The target is a bacterial cold-shock protein.

Target sequence: MIGTVKWYNQTKGYGFIAPDGGGADVFVHNSALKAAGLVTLSEGERVSFEIVTSKTGKLEASNLSLPS

Starting binder sequence: QSIREAFGDAIDKVANVLEPLRDKIDVDALIRKLQEARKGIDNRDDVEEAMISGLIDVNEAAKKGGVSEKTIKDTLIKIIDILHDVLEKFANQ

Backbone model:
Amino acid sequence: MIGTVKWYNQTKGYGFIAPDGGGADVFVHNSALKAAGLVTLSEGERVSFEIVTSKTGKLEASNLSLPS
Amino acid sequence: QSIREAFGDAIDKVANVLEPLRDKIDVDALIRKLQEARKGIDNRDDVEEAMISGLIDVNEAAKKGGVSEKTIKDTLIKIIDILHDVLEKFANQ
């Protein structure tokens, strides 16, 4: 799915993405950026991602890529 | 001081950060969830999982409560700072 980065705090490694289709914001952790070879995300940046469920049952972004 | 006790002290600070939003969100419910999570904390990974879950809950509650996006971002960054200090204090555990 595609979304827009709401914000990402590079120092602490946490942020949120707003999905294009609406609904709840999706949490993103620095580990997902590292797996995609990314260092940071900028507010307003468009990203492609998958949603995964954490051990606590919360939804997080994975498989990040920059759409063409 | 144990990591569980340090997390408990941090929850009190989080409550103070959330207090100005009490007219728009159920602060007591959010803090209660953090206090429940505290009971299962034994290590740094437990703290980070609880922090991430709490950030997601606060973001959702604040958005539903009509808090501005700028205020939501500023609030979450303060909570991250508070809870990340616990992770740094116990960096060797």
């Amino acid at each position: 799915m595609i979304g827009t980065v709401k914000w990402y705090n590079q120092t602490k490694g946490y942020g949120f993405i707003a999905p294009d289709g609406g609904g709840a914001d999706v949490f993103v952790h620095n580990s997902a950026l590292k797996a995609a070879g990314l260092v940071t995300l900028s507010e307003g940046e468009r990203v492609s991602f998958e949603i995964v469920t954490s051990k606590t049952g919360k939804l997080e972004a994975s498989n990040l890529s920059l759409p063409s | 001081q144990s990591i569980r006790e340090a997390f408990g002290d941090a929850i009190d600070k989080v409550a103070n950060v959330l207090e100005p939003l009490r007219d728009k969100i159920d602060v007591d419910a959010l803090i209660r969830k953090l206090q429940e999570a505290r009971k299962g904390i034994d290590n740094r990974d437990d703290v980070e999982e609880a922090m991430i879950s709490g950030l997601i809950d606060v973001n959702e509650a604040a958005k539903k409560g009509g808090v501005s996006e700028k205020t939501i971002k500023d609030t979450l960054i303060k909570i991250i700072d508070i809870l990340h200090d616990v992770l740094e204090k116990f960096a060797n555990q």

All structures and effects on binding described here are computed predictions, not laboratory measurements.

Problem: Binder Met51 rests against target Tyr14, and binder Ser53 against target Lys58. Will Met51Val/Ser53Glu let the binder engage the target more strongly?

Solution: No, less strongly, by prediction. Val51 keeps its partner, while Glu53 hydrogen-bonds to target Thr56 instead. Contacts also form elsewhere, so the contacts do not readily explain the decline.

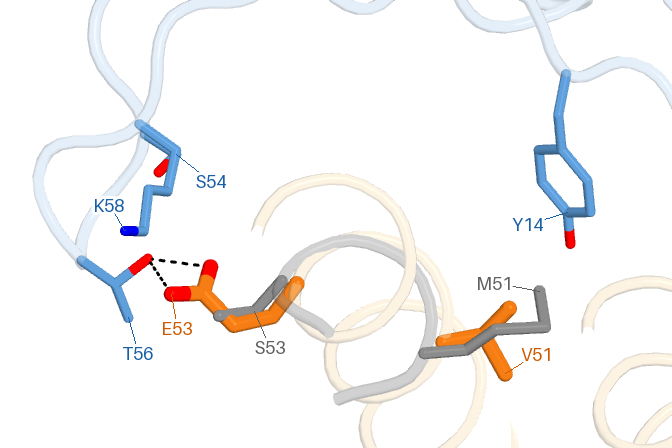
Met51Val/Ser53Glu near target Tyr14, Thr56 and Lys58, with old side chains gray, new ones orange and target residues blue. The close-ups each come from a single predicted structure, whose polar contacts are dashed; the text follows the consensus of the predictions, so the two can differ.

Problem: Binder Glu49 grazes target Lys55 and Thr56, and binder Lys73 lies against target Trp7. Comment on whether Glu49Tyr/Lys73Trp favours or disfavours binding.

Solution: It greatly disfavours predicted binding. The mutant cannot be placed reliably on the target, so neither bulky aromatic can be singled out.

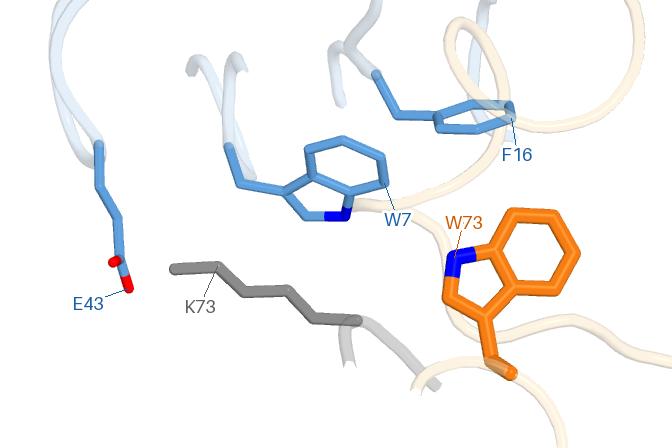
Lys73Trp overlaid on the running best's pose, near target Trp7, Phe16 and Glu43.

Problem: Binder Asn59 touches target Phe16 and hydrogen-bonds to target Asp25, while binder Asp81 forms a salt bridge with target Lys12. Does Asn59Met/Asp81Ala hold on as well as before?

Solution: No, it is predicted to hold on far less well. No dependable complex emerges, perhaps because neither replacement can make those polar interactions.

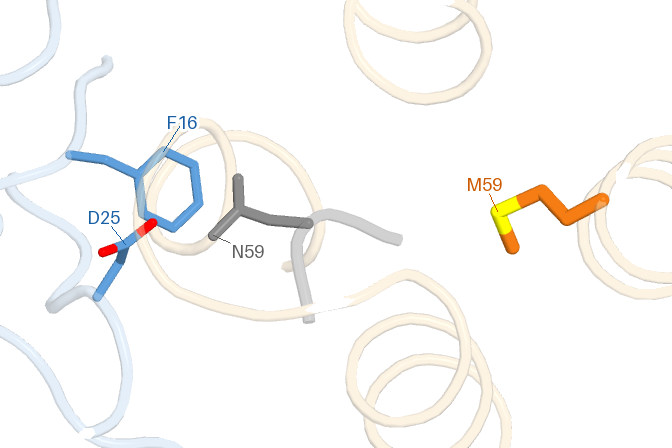
Asn59Met overlaid on the running best's pose, near target Phe16 and Asp25.

Problem: Binder Glu48 hydrogen-bonds to target Tyr14 and His29, and binder Asn59 to target Asp25. State whether Glu48Lys/Asn59Ser is favourable or unfavourable for binding.

Solution: Highly unfavourable in the prediction, which leaves the binder's placement uncertain. Lysine cannot accept hydrogen bonds as glutamate does, and serine may be too short to replace asparagine.

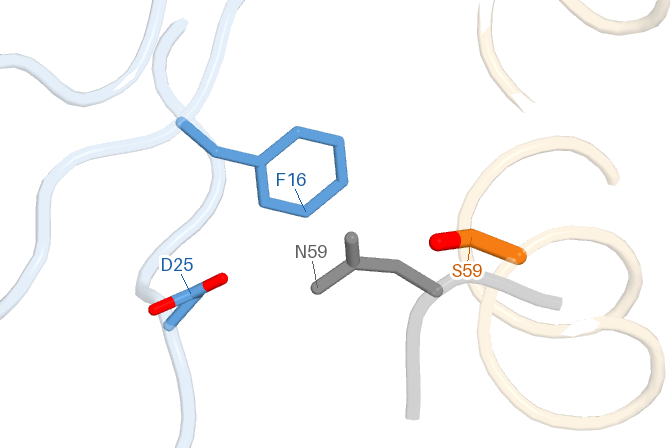
Asn59Ser beside target Phe16 and Asp25.

Problem: Binder Ser53 meets target Lys58, and binder Ile56 nestles among target Phe16, Phe27 and Lys58. Will Ser53Tyr/Ile56Thr make the binder engage more strongly?

Solution: No, modelled binding is far weaker. Tyr53 keeps its partner, but the new threonine only skims target Phe16, which binder Asn59 no longer rests against. A smaller, polar side chain probably covers this aromatic patch poorly.

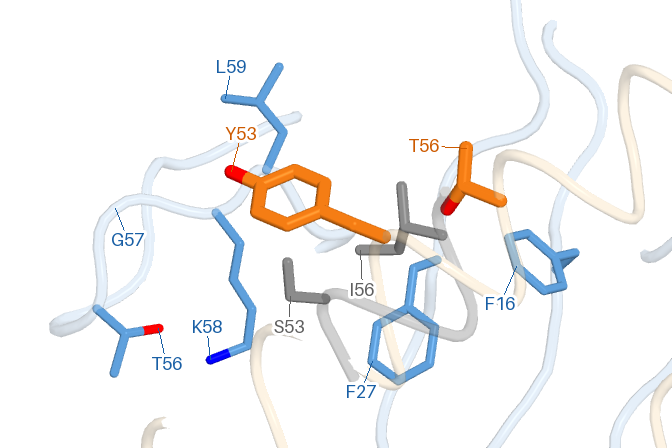
Ser53Tyr/Ile56Thr near target Phe16, Phe27 and Lys58.

Problem: Binder Glu48 hydrogen-bonds to target Tyr14 and His29, and binder Leu87 brushes that tyrosine. Does Glu48Asp/Leu87Asp favour or disfavour binding?

Solution: It strongly disfavours computed binding. Neither aspartate keeps a lasting target contact, and binder His84 leaves target Lys12. Position 48 seems to need reach, which the same charge on a shorter side chain cannot supply.

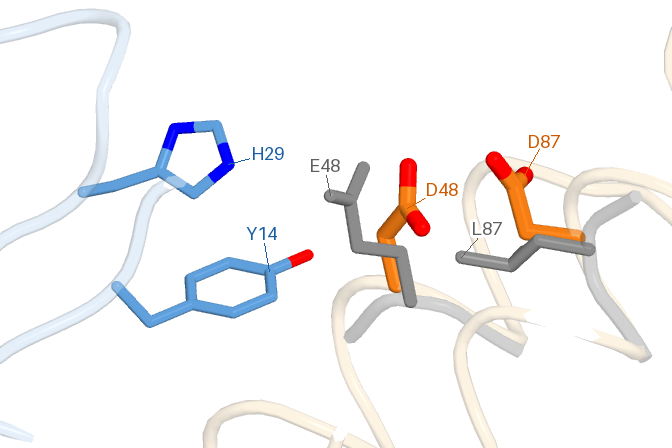
Glu48Asp/Leu87Asp with target Tyr14 and His29.

Problem: Binder Leu55 lightly touches target Phe16 and Phe27, and binder Glu69 pairs with target Lys6. Does Leu55Phe/Glu69Leu hold the target as well as before?

Solution: No, its predicted hold is much weaker. Phe55 meets target Tyr14, Phe16 and Phe27, but the salt bridge goes, as do binder Glu48's hydrogen bonds and binder Met51's contact. The larger ring may displace its neighbours.

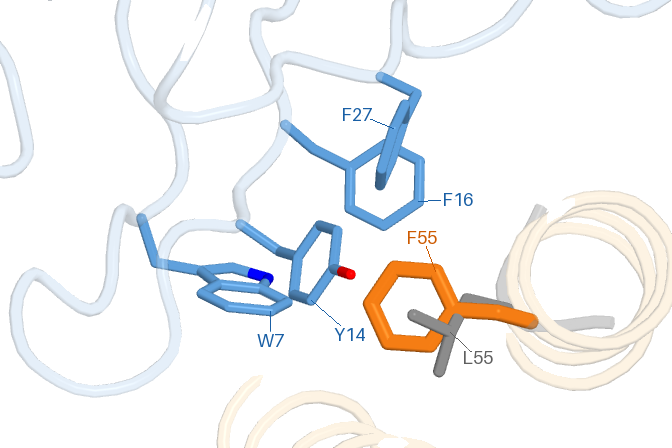
Leu55Phe among target Trp7, Tyr14, Phe16 and Phe27.

Problem: Binder Ile52 sits against target Phe27, and binder His84 against target Lys12. Is Ile52Trp/His84Tyr favourable or unfavourable?

Solution: Very unfavourable, as modelled. Trp52 spans target Tyr14, Phe27 and His29, while Tyr84 hardly reaches the lysine. Binder Glu48 loses its hydrogen bonds and binder Ile80 leaves target Trp7, suggesting that added bulk disturbs the fit.

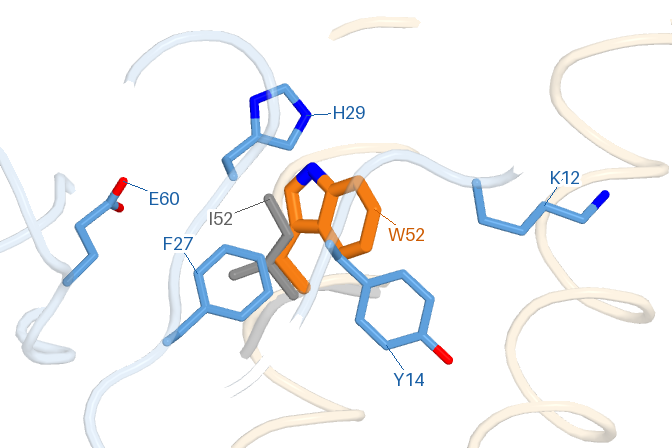
Ile52Trp near target Tyr14, Phe27 and His29.

Problem: Binder Asp57 and Glu69 form salt bridges with target Lys58 and Lys6, respectively. Will Asp57Lys/Glu69Arg strengthen engagement?

Solution: No, predicted engagement is far weaker, with no trustworthy arrangement of the two proteins. Positive charges facing both lysines probably turn attraction into repulsion.

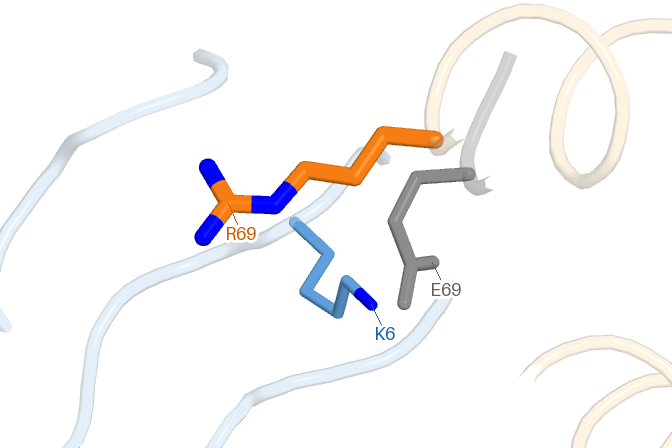
Glu69Arg beside target Lys6.

Problem: Binder Glu48 hydrogen-bonds to target Tyr14 and His29, and binder Glu69 pairs with target Lys6. Comment on whether Glu48Phe/Glu69Arg favours binding.

Solution: It disfavours predicted binding. Phe48 lies against both rings, and Arg69 meets the like-charged lysine. The new packing may only partly repay the lost hydrogen bonds and salt bridge.

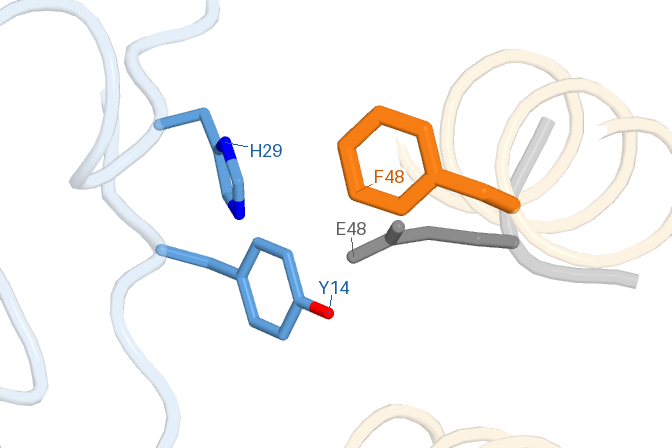
Glu48Phe with target Tyr14 and His29.

Problem: Binder Glu48 makes hydrogen bonds with target Tyr14 and His29, as binder Asn59 does with target Asp25. Does Glu48Ser/Asn59Met still hold on as well?

Solution: No, far less well in the prediction, which settles on no clear binding position. Serine probably lacks the reach, and methionine cannot donate asparagine's hydrogen bond.

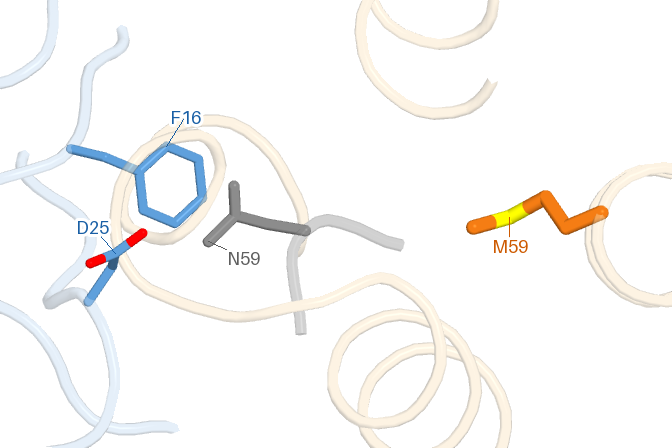
Asn59Met superimposed on the running best's pose, beside target Phe16 and Asp25.

Problem: Binder Asp42, in a loop, has no stable target contact, and binder Glu49 grazes target Lys55 and Thr56. State whether Asp42Arg/Glu49Asp is favourable or unfavourable.

Solution: Favourable, by prediction, and this mutant becomes the running best. Asp49 forms a salt bridge with target Lys55 and rests against target Thr56. The shorter acid may fit better here, though Arg42, still without a steady partner, could help indirectly.

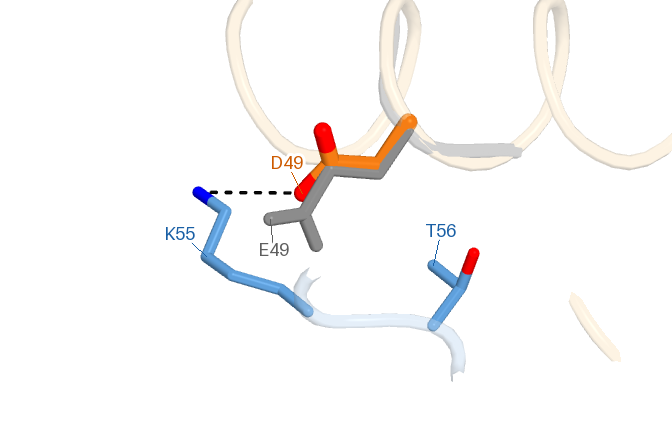
Glu49Asp beside target Lys55 and Thr56.

Problem: Binder Lys63 pairs with target Asp25 and binder Glu69 with target Lys6, each also lying near a like charge. Will Lys63Val/Glu69Asp let the binder engage more strongly?

Solution: No, about as strongly in the model, so the swaps are not kept. Asp69 retains its salt bridge, while Val63 scarcely reaches the target. Losing an attraction and a repulsion together may cancel out.

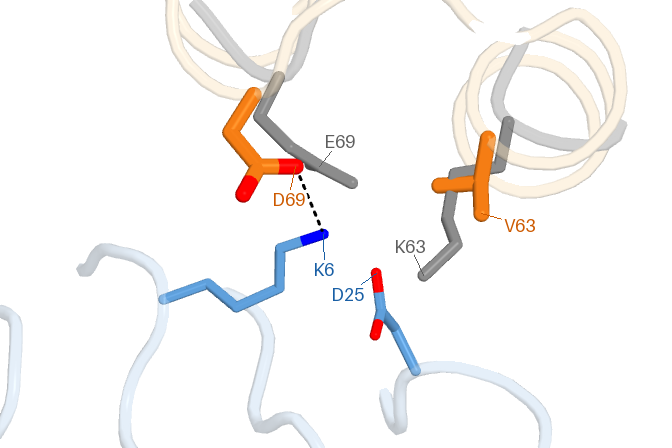
Lys63Val/Glu69Asp near target Lys6 and Asp25.

Problem: Binder Met51 contacts target Tyr14, and binder Ser53 contacts target Lys58. Does Met51Leu/Ser53Val favour or disfavour binding?

Solution: It favours predicted binding, and both swaps join the running best. Leu51 stays against the tyrosine, now joined by binder Leu55, while Val53 touches target Thr56 and Lys58. These moderate nonpolar side chains plausibly fit more snugly.

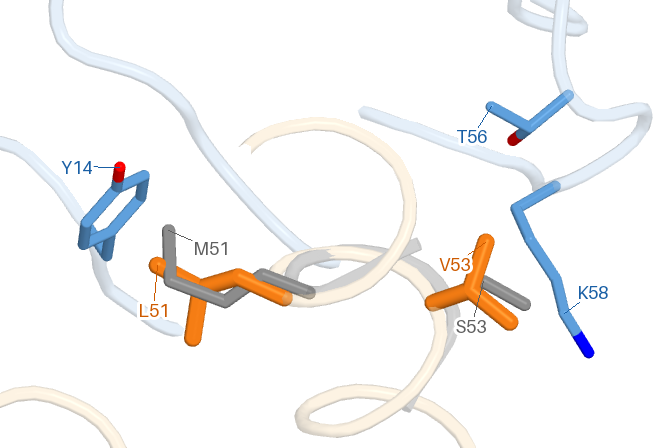
Met51Leu/Ser53Val with target Tyr14, Thr56 and Lys58.

Problem: Binder Asp49 engages target Lys55 and Thr56, and binder Ile80 lies against target Trp7, Lys12 and Tyr14. Does Asp49Glu/Ile80Thr hold on as well as the running best?

Solution: No, it is expected to hold on less well. Glu49 keeps both partners and the salt bridge, but Thr80 loses the tryptophan, so reduced nonpolar contact is a likely cause.

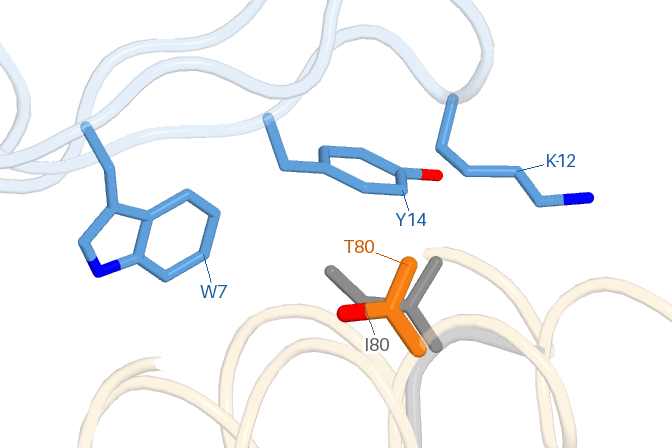
Ile80Thr near target Trp7, Lys12 and Tyr14.

Problem: Binder Ile77 just brushes target Asn9, and binder Leu83 has no persistent target contact. Is Ile77Gln/Leu83Phe favourable or unfavourable?

Solution: Favourable, as computed, making this the running best. Gln77 lies against target Trp7 and hydrogen-bonds to target Asn9, and binder His84 gains a hydrogen bond to target Tyr14. An amide probably suits this partly polar spot, though Phe83, without steady target contact, may contribute indirectly.

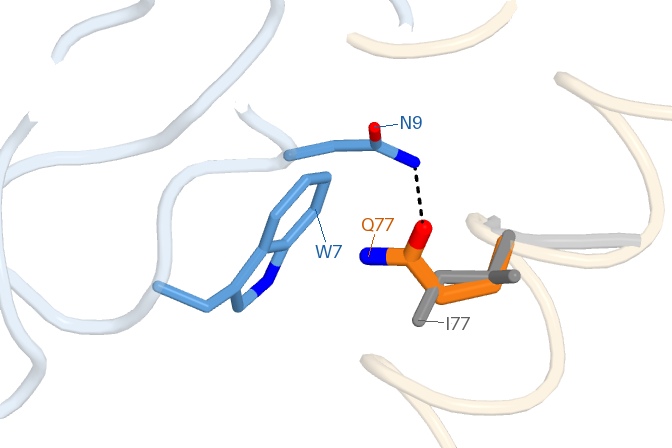
Ile77Gln beside target Trp7 and Asn9.

Problem: Binder Leu51 touches target Tyr14, and binder Asn59 meets target Phe16 and Asp25. Will Leu51Tyr/Asn59Ile make the binder engage more strongly?

Solution: No, predicted binding falls sharply, and no reliable complex appears. Isoleucine cannot make asparagine's hydrogen bond, and tyrosine may crowd the interface.

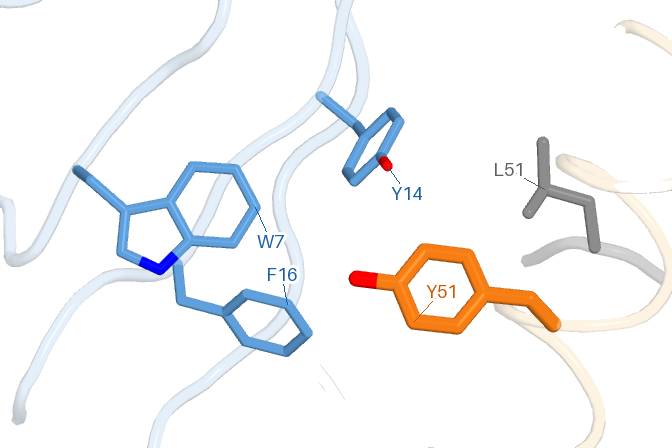
Leu51Tyr near target Trp7, Tyr14 and Phe16.

Problem: Binder Ile56 sits among target Phe16, Phe27 and Lys58, and binder Lys63 pairs with target Asp25. Comment on whether Ile56Lys/Lys63Val favours binding.

Solution: It heavily disfavours modelled binding, leaving the binder's position unresolved. Lys63Val is tolerated alongside Glu69Asp, so the likelier cause is a positive charge placed against aromatic rings and another lysine.

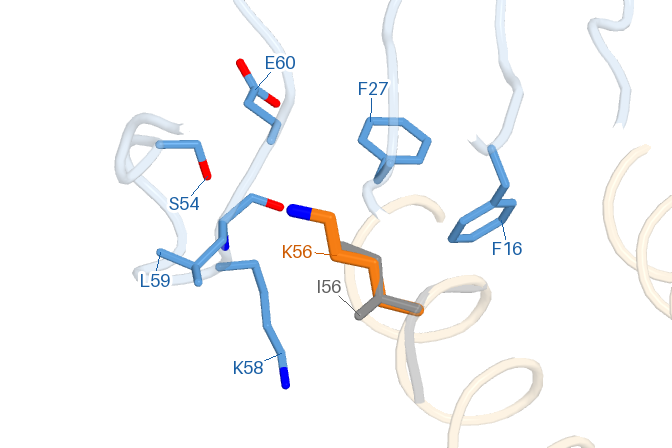
Ile56Lys overlaid on the running best's pose, near target Phe16, Phe27 and Lys58.

The best design overall carries Asp42Arg/Glu49Asp/Met51Leu/Ser53Val/Ile77Gln/Leu83Phe. It is predicted to bind far better than the start, with a confidently modelled interface.

Final binder sequence: QSIREAFGDAIDKVANVLEPLRDKIDVDALIRKLQEARKGIRNRDDVEDALIVGLIDVNEAAKKGGVSEKTIKDTLQKIIDIFHDVLEKFANQ

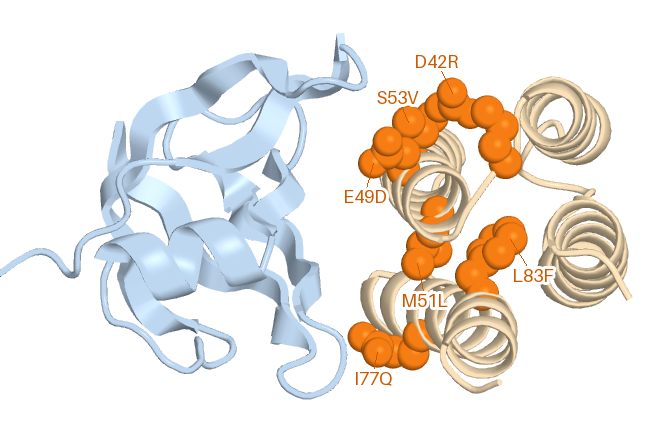
The final complex, with the target pale blue, the binder pale orange and changed side chains as orange spheres.

The predictions favour a binder whose third and fourth helices cover the aromatic residues on the target's strands, Trp7, Tyr14, Phe16 and Phe27, with medium-sized aliphatic side chains: Leu51, Ile52, Leu55, Ile56, Leu76 and Ile80. Nearby, binder Asp49 and Val53 rest against target Thr56, although Asp49's salt bridge is absent from the final model.

Around that core, they favour hydrogen bonds from binder Glu48 and His84 to target Tyr14, binder Asn59 to target Asp25, and binder Gln77 to target Asn9. They also favour acids at binder positions 57, 69 and 81, facing target Lys58, Lys6 and Lys12.

Because the swaps come in pairs, single-position lessons remain inferences. On the binder, the predictions argue against polar or charged residues at 56 and 80, large aromatics at 51, 52 and 55, replacing Glu48 or Asn59, and reversing the charges that pair with the target's lysines.